# A minibinder against a bacterial cupin

A methionine sat in a loop of our target, close to a leucine and a proline, offering a binder a flexible, oily side chain to lean on. Nearby strands supplied aromatic rings, and charged residues were scattered around them. The target was a cupin domain-containing protein from Alphaproteobacteria, and the binder a helical miniprotein of 81 residues.

Target sequence: MTDWLKSLSYFRDNLGADGKPFFMGMAHGSMTVELYKPVGRDLQMPHAQDELYIVIAGSGTFSKAGELRPFAPGDVIFVEAGLEHRFESFSEDFETWVIFWGPKGGEPA

Starting binder: MERAREFLEQFEDIRRRADGDERYYGYLINEAVYDLPDRERVLREMLDALVEAGLYDELRIFGRSVLGMSDEEVEAFIEAR

Predicted starting complex, target first:
């Protein structure tokens, strides 16, 4: 049974309980919704699913497949499955939604 | 040879810590190699060690969560070996 509304505080309260910089708090089918708050460095590796970041707080620079662009709160960042990407720099308050969906290897455009 | 053995021990330990969370498994692998000047070579050696050991279930997890491979790409890689 999917709880269709979960607050940001729900995600924040569960973040870090097991030492992870992310908490998955909502799922339906292939889709998951996480709160992600890396500390110091973004240690993510490429993911097998397509993903969206929706920046909650903080600013910095994001790289995707060798292209570097600045980001700010409220920005939406799309990354295709398998592509190398990283939050190269970010403020200490950086925090973002992450939504994964679709088949491993991504959806055809 | 000694390096491959070290990697297999690290893989098992990291898998245990990840506890089935493939996204966290990739995160922990990168934590181990992030500061290494030869990071790409180390990742290749980890992959080779899994192949040499015949640990194909772990190879699938590594391919997906560390290299971002699709299920099809992982199976093709295994088949080519």
């Amino acid at each position: 049974m999917t709880d269709w509304l979960k607050s940001l505080s729900y995600f924040r309260d569960n973040l870090g309980a097991d030492g992870k910089p992310f908490f998955m708090g909502m799922a339906h089918g292939s889709m998951t919704v996480e709160l992600y708050k890396p500390v110091g460095r973004d240690l993510q590796m490429p993911h097998a699913q397509d993903e969206l970041y929706i920046v909650i707080a903080g600013s910095g620079t994001f790289s995707k497949a060798g292209e570097l662009r600045p980001f700010a709160p409220g920005d939406v960042i799309f990354v295709e499955a398998g592509l190398e990407h990283r939050f190269e720099s970010f403020s200490e308050d950086f925090e973002t939604w992450v939504i994964f969906w679709g088949p491993k290897g991504g959806e055809p455009a | 040879m000694e390096r491959a053995r070290e990697f297999l021990e690290q893989f098992e330990d990291i898998r245990r810590r990840a506890d089935g969370d493939e996204r966290y498994y990739g995160y922990l692998i990168n934590e181990a190699v992030y500061d290494l000047p030869d990071r790409e070579r180390v990742l290749r050696e980890m992959l080779d060690a899994l192949v040499e050991a015949g640990l194909y279930d772990e190879l699938r997890i590594f391919g997906r969560s560390v290299l971002g491979m699709s299920d099809e790409e992982v199976e093709a890689f295994i088949e080519a070996r």

All structures here were modelled, and every effect came from a prediction model's rating of the interface, not from experiment. Each variant was built on, and compared with, the best design so far, which we will call the reference.

## Helix 2 and the target's loops

We began with Tyr24Pro+Tyr27Met, which was predicted to diminish binding. Binder Tyr24 had rested against target Lys20 and Phe22, and binder Tyr27 against target Pro21, Tyr36, Leu43 and Gln44. The variant had no reliable placement on the target. Proline tends to disrupt helices, but this pair could not separate the two effects.

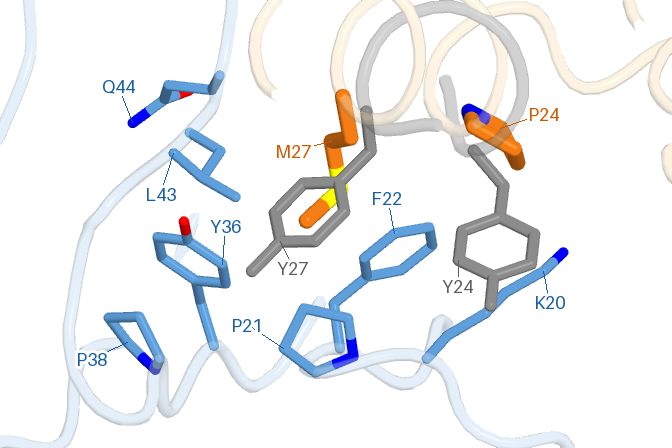
Tyr24Pro+Tyr27Met near target Lys20, Phe22, Tyr36 and Leu43, with old side chains gray, new ones orange and target residues blue. In every panel, a dashed line is a polar contact in that particular model; the description keeps to bonds found in a majority of the models.

With Asn30Thr+Tyr34Ile, computed binding stayed about level. Like the asparagine, binder Thr30 hydrogen-bonded to the backbone of target Leu43 and touched Leu43 and Met45. Binder Ile34 took over the tyrosine's packing on target Arg41 and Leu43. The new side chains seemed to do the same jobs, and the reference stood.

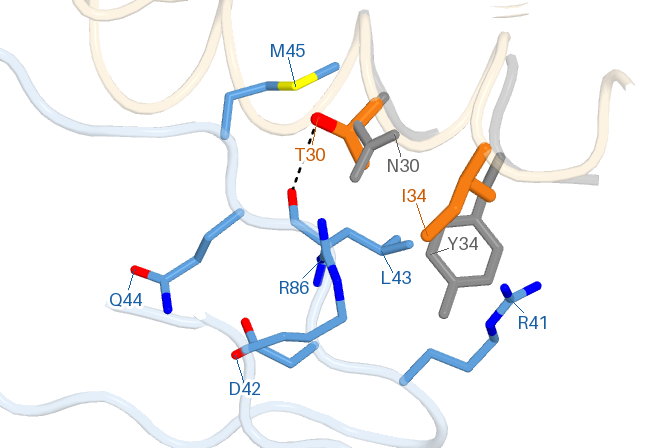
Asn30Thr+Tyr34Ile beside target Arg41, Leu43 and Met45.

Tyr24Asp sent computed binding down, and the model could no longer dock the binder with confidence. A short, charged side chain was probably a poor substitute for a ring lying against target Phe22 and Lys20, even though that lysine offered an opposite charge.

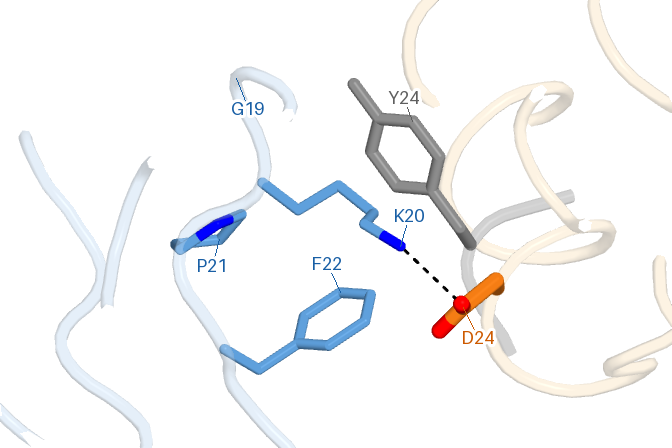
Tyr24Asp with target Lys20, Pro21 and Phe22.

Tyr24Gln+Gly26Tyr was predicted to diminish binding. Binder Gly26 had only grazed target Leu43 and Met45, and the variant's position was uncertain. Losing the ring at 24, crowding at 26, or both could have been responsible.

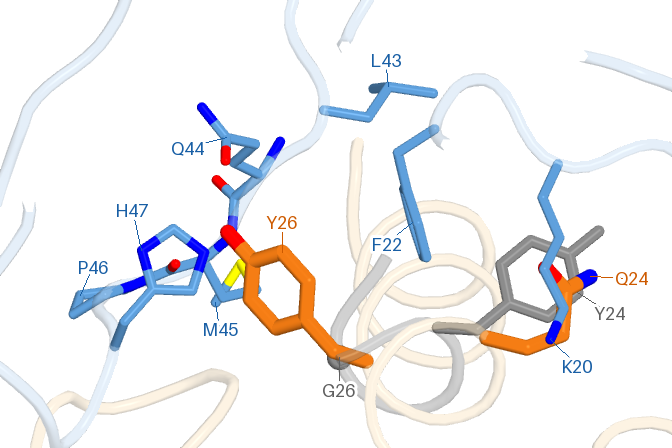
Tyr24Gln+Gly26Tyr, laid onto the earlier design's pose, near target Lys20, Phe22, Leu43 and Met45.

Tyr27Met, this time alone, was predicted to boost binding and became the reference. Binder Met27 kept the tyrosine's contacts with target Pro21, Tyr36, Leu43 and Gln44, and also reached Phe22. A flexible hydrophobic chain may have fitted this patch better than a rigid ring. In hindsight, that pointed to the proline as the trouble in the first variant.

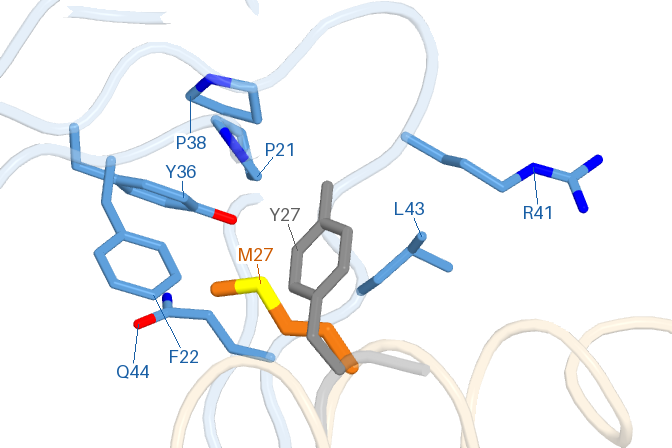
Tyr27Met among target Pro21, Phe22, Tyr36, Leu43 and Gln44.

Computed binding went down with Tyr24Ile+Asp71Leu, and no dependable pose emerged. The pair removed both the binder's ring against target Lys20, Pro21 and Phe22 and the salt bridge from binder Asp71 to target Lys104. Either loss might have mattered, although every variant lacking Tyr24 had now fallen behind.

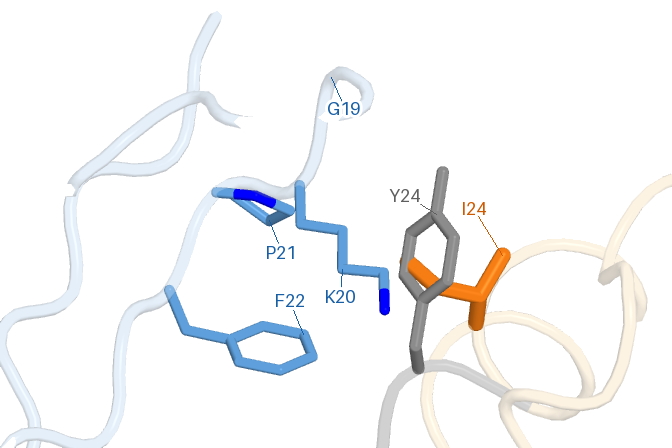
Tyr24Ile beside target Lys20, Pro21 and Phe22.

Met27Glu was predicted to diminish binding, leaving the docking unresolved. Glutamate is about as long as methionine, but it would have brought a charge among target Pro21, Phe22, Tyr36 and Leu43. That patch apparently needed nonpolar character as well as reach.

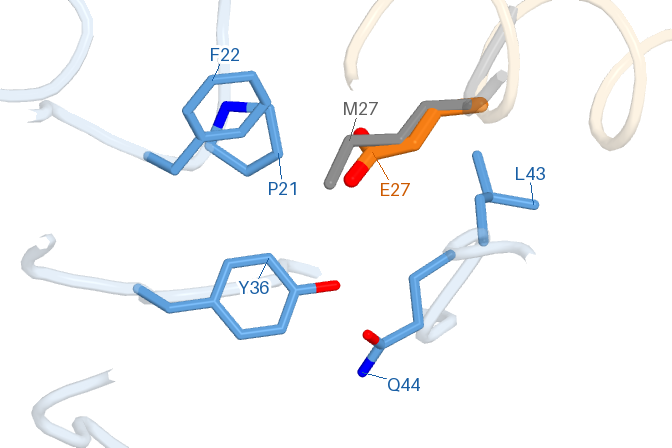
Met27Glu facing target Pro21, Phe22, Tyr36 and Leu43.

## Around target Arg41, Met45 and Glu34

For Asp35Tyr+Ser65Gln, computed binding went down sharply. Binder Asp35 had formed a salt bridge with target Arg41, while binder Ser65 had just brushed target Met45 and Pro46. With the charge gone and a longer side chain at 65, the model found no convincing arrangement, and the blame could not be divided.

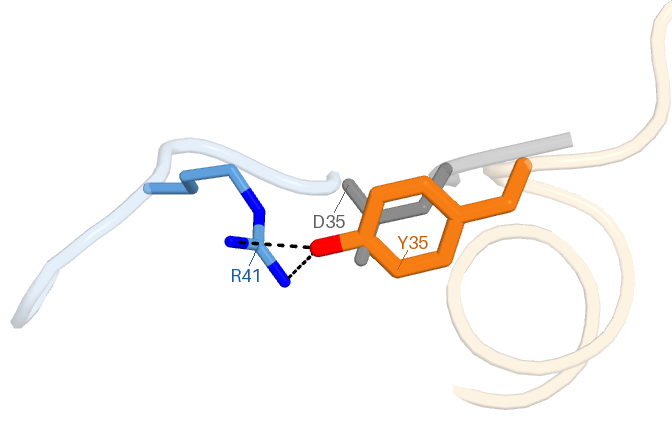
Asp35Tyr next to target Arg41.

Asn30Gly was predicted to boost binding, giving us a new reference. Binder position 30 gave up its hydrogen bond to the backbone of target Leu43 and now scarcely met Leu43 or Met45. Elsewhere, binder Gly68 gained a backbone-to-backbone hydrogen bond with target Pro46. Removing the side chain may have let the binder settle better against this loop.

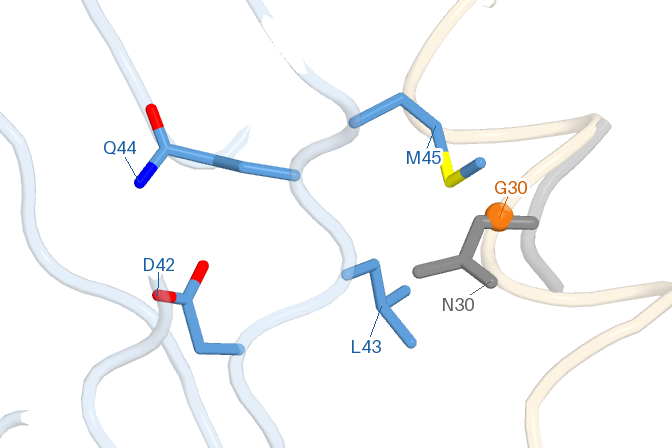
Asn30Gly alongside target Leu43, Gln44 and Met45.

Arg23Thr was predicted to diminish binding greatly. Binder Arg23 had packed against target Phe22, Glu34 and Phe100, formed a salt bridge with Glu34, and hydrogen-bonded to Gln44 and His47. Threonine has neither the length nor the charge for that work, which probably explained why the complex lost any well-defined pose.

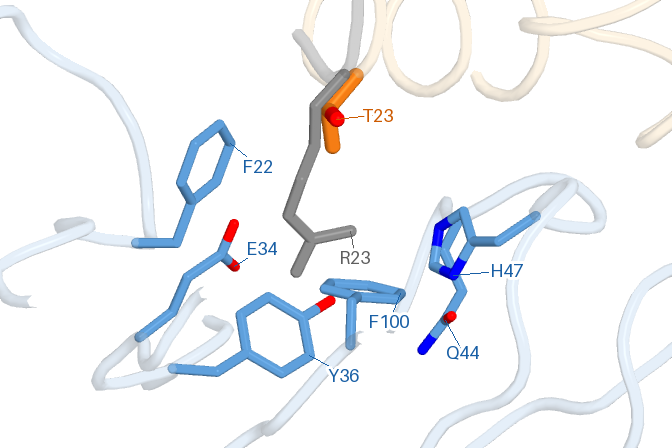
Arg23Thr with target Phe22, Glu34, Gln44, His47 and Phe100.

When Asp35Tyr came alone, computed binding went down. The tyrosine made only glancing contact with target Arg41 in place of the salt bridge, and binder Met27 lost its packing on target Leu43. A ring can stack against arginine, but here the charge pairing seemed more useful.

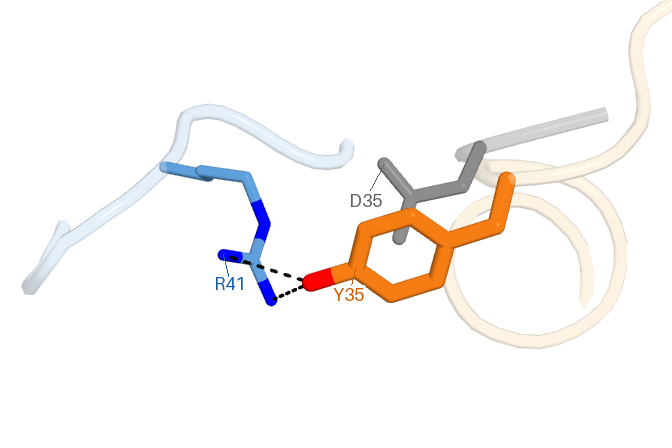
Asp35Tyr, as a single change, beside target Arg41.

Val66Arg drove computed binding far down. Binder Val66, in helix 4, had leaned on target Met45, and with arginine there the model lost confidence in the complex. A long, charged side chain presumably suited that oily contact poorly.

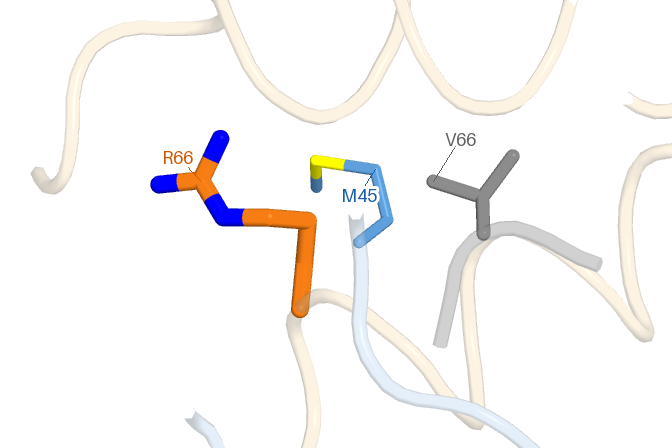
Val66Arg, laid onto the earlier design's pose, by target Met45.

## Behind helix 2 and along helix 4

Tyr25Phe+Ala32Ile was predicted to boost binding and was carried forward. Neither binder position touched the target consistently, before or after. However, binder Val33 now packed on target Met45, and binder Asp71 formed a salt bridge with target Lys104. The more hydrophobic pair may have adjusted how helix 2 sat within the binder, though neither change could be credited individually.

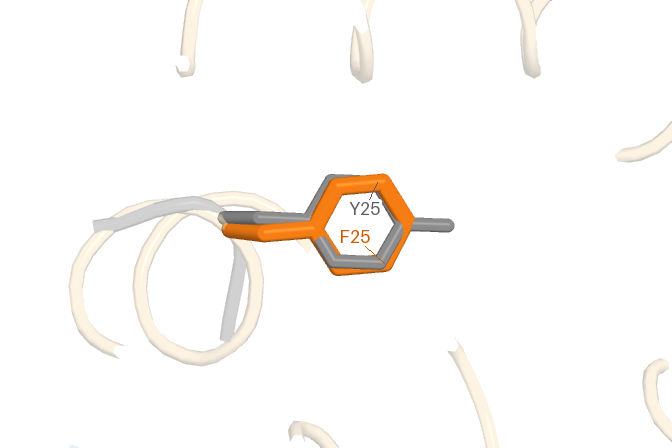
Tyr25Phe, with no target residue close enough to be drawn.

With Gly30Ala+Leu67Tyr, computed binding went down. Binder Ala30 pressed on target Leu43 and Met45, while binder Tyr67, like the leucine, hardly reached target Pro46 and Gly82. Packing disappeared between binder Val33 and target Met45, binder Tyr34 and target Arg86, and binder Arg64 and target Lys104. Even a methyl group at 30 might have pushed the surfaces apart, but the tyrosine could also have contributed.

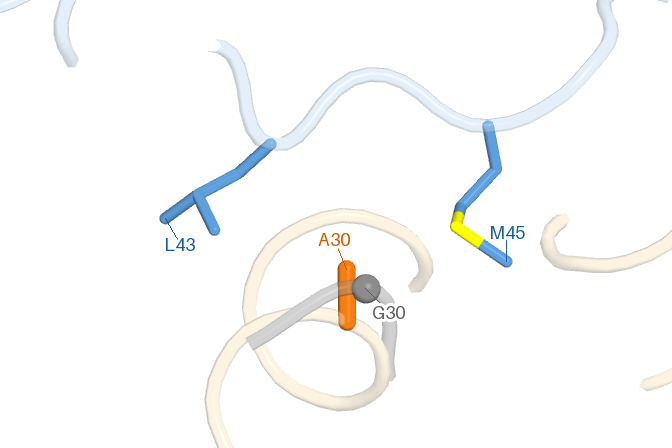
Gly30Ala against target Leu43 and Met45.

Arg23Gly+Arg64His was predicted to diminish binding. Binder Gly23 kept none of the arginine's network around target Glu34. Binder His64 hydrogen-bonded to target Lys104, replacing a close approach of like charges, and binder Glu22 gained a salt bridge to that lysine. These gains may have cushioned the loss at 23, but they did not make up for it.

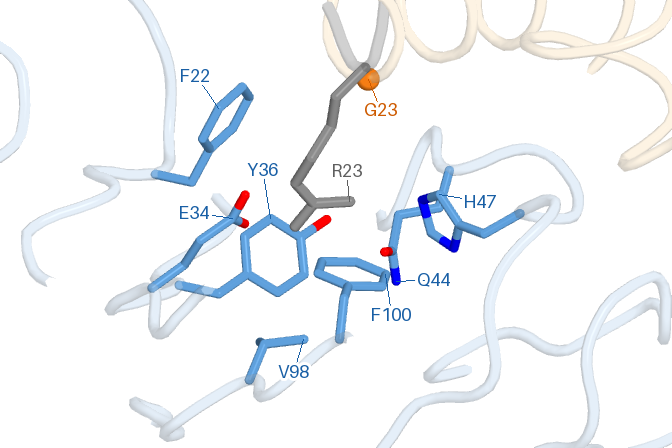
Arg23Gly near target Phe22, Glu34, His47 and Phe100.

Leu67Phe left computed binding essentially unchanged and was not kept. The ring, like the leucine, only skimmed target Pro46 and Gly82. Binder Tyr24 gained contact with target Pro21, while binder Val33 and Val66 lost theirs with target Met45. Since a ring was tolerated at 67, the alanine at 30 looked the likelier cause of the Gly30Ala+Leu67Tyr result.

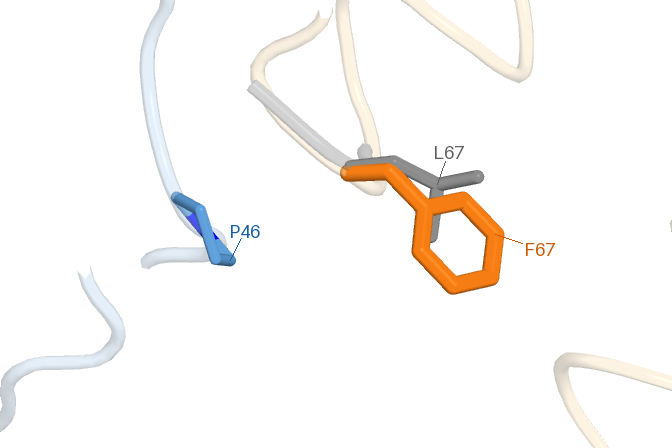
Leu67Phe near target Pro46.

## Positions away from the contact surface

Ile29Val made no real difference to computed binding, so the reference stayed. Neither side chain had a lasting contact with the target, and trimming a methyl group from this part of the binder's helix 2 seemed harmless.

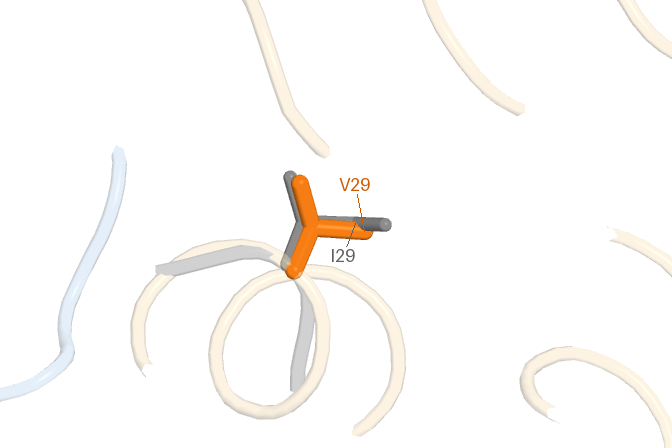
Ile29Val, with no target residue near enough to show.

Computed binding held about steady with Tyr56Leu, which was also set aside. This position in the binder's helix 4 made no regular contact with the target as either residue, consistent with the lack of effect.

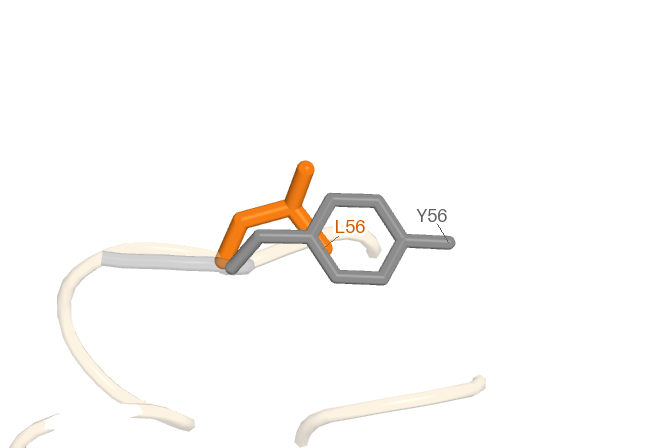
Tyr56Leu, with no target residue within drawing range.

Met1Ser+Phe11Leu was predicted to boost binding and became the reference. Neither the binder's first residue nor position 11, in helix 1, engaged the target before or after. Target Lys104 lost both its like-charge encounter with binder Arg64 and its salt bridge with binder Asp71. The contacts offered no clear explanation for the gain.

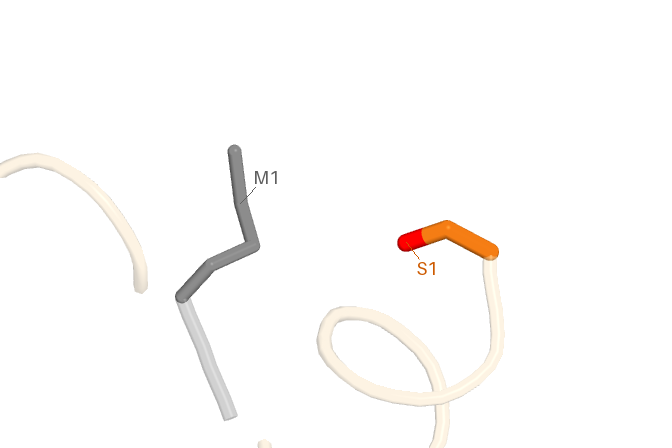
Met1Ser, with the old binder laid onto the new pose and no target residue close enough to be drawn.

## The interface as a whole

That variant was the best overall, carrying Met1Ser+Phe11Leu+Tyr25Phe+Tyr27Met+Asn30Gly+Ala32Ile. Its interface was modelled with confidence, and its computed binding was far above that of the starting design.

Final binder: SERAREFLEQLEDIRRRADGDERYFGMLIGEIVYDLPDRERVLREMLDALVEAGLYDELRIFGRSVLGMSDEEVEAFIEAR

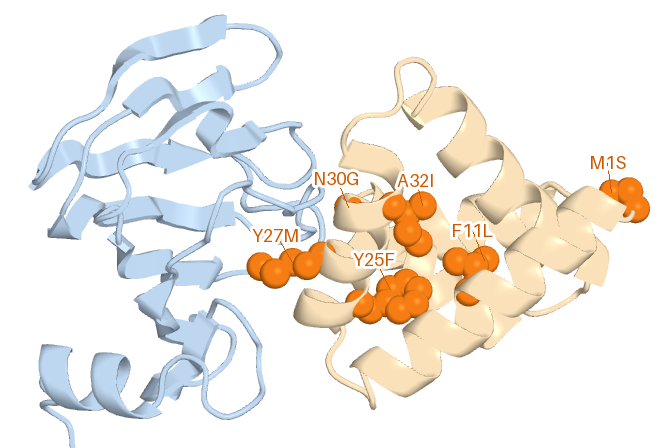
The final complex, with the target pale blue, the binder pale orange and side chains that differ from the start as orange spheres.

So what did this target want? The predictions favored an interface carried mainly by binder helix 2. They favored arginine at 23, reaching target Glu34, Gln44 and His47; tyrosine at 24, against target Lys20 and Phe22; and flexible, nonpolar methionine at 27, among target Pro21, Phe22, Tyr36 and Leu43. Glycine did best at binder position 30, beside target Leu43 and Met45. Beyond that helix, they favored an acidic residue at 35 for target Arg41 and a compact hydrophobic one at 66 for target Met45. The paired changes Tyr25Phe+Ala32Ile and Met1Ser+Phe11Leu also helped in the model, without directly touching the target.

The predictions argued against shortening binder Arg23, replacing the ring at 24, removing the charge at 35, or putting glutamate at 27 or arginine at 66. In short, they favored charges that met an opposite partner, nonpolar side chains on the oily patches, and room for the target's Met45 loop.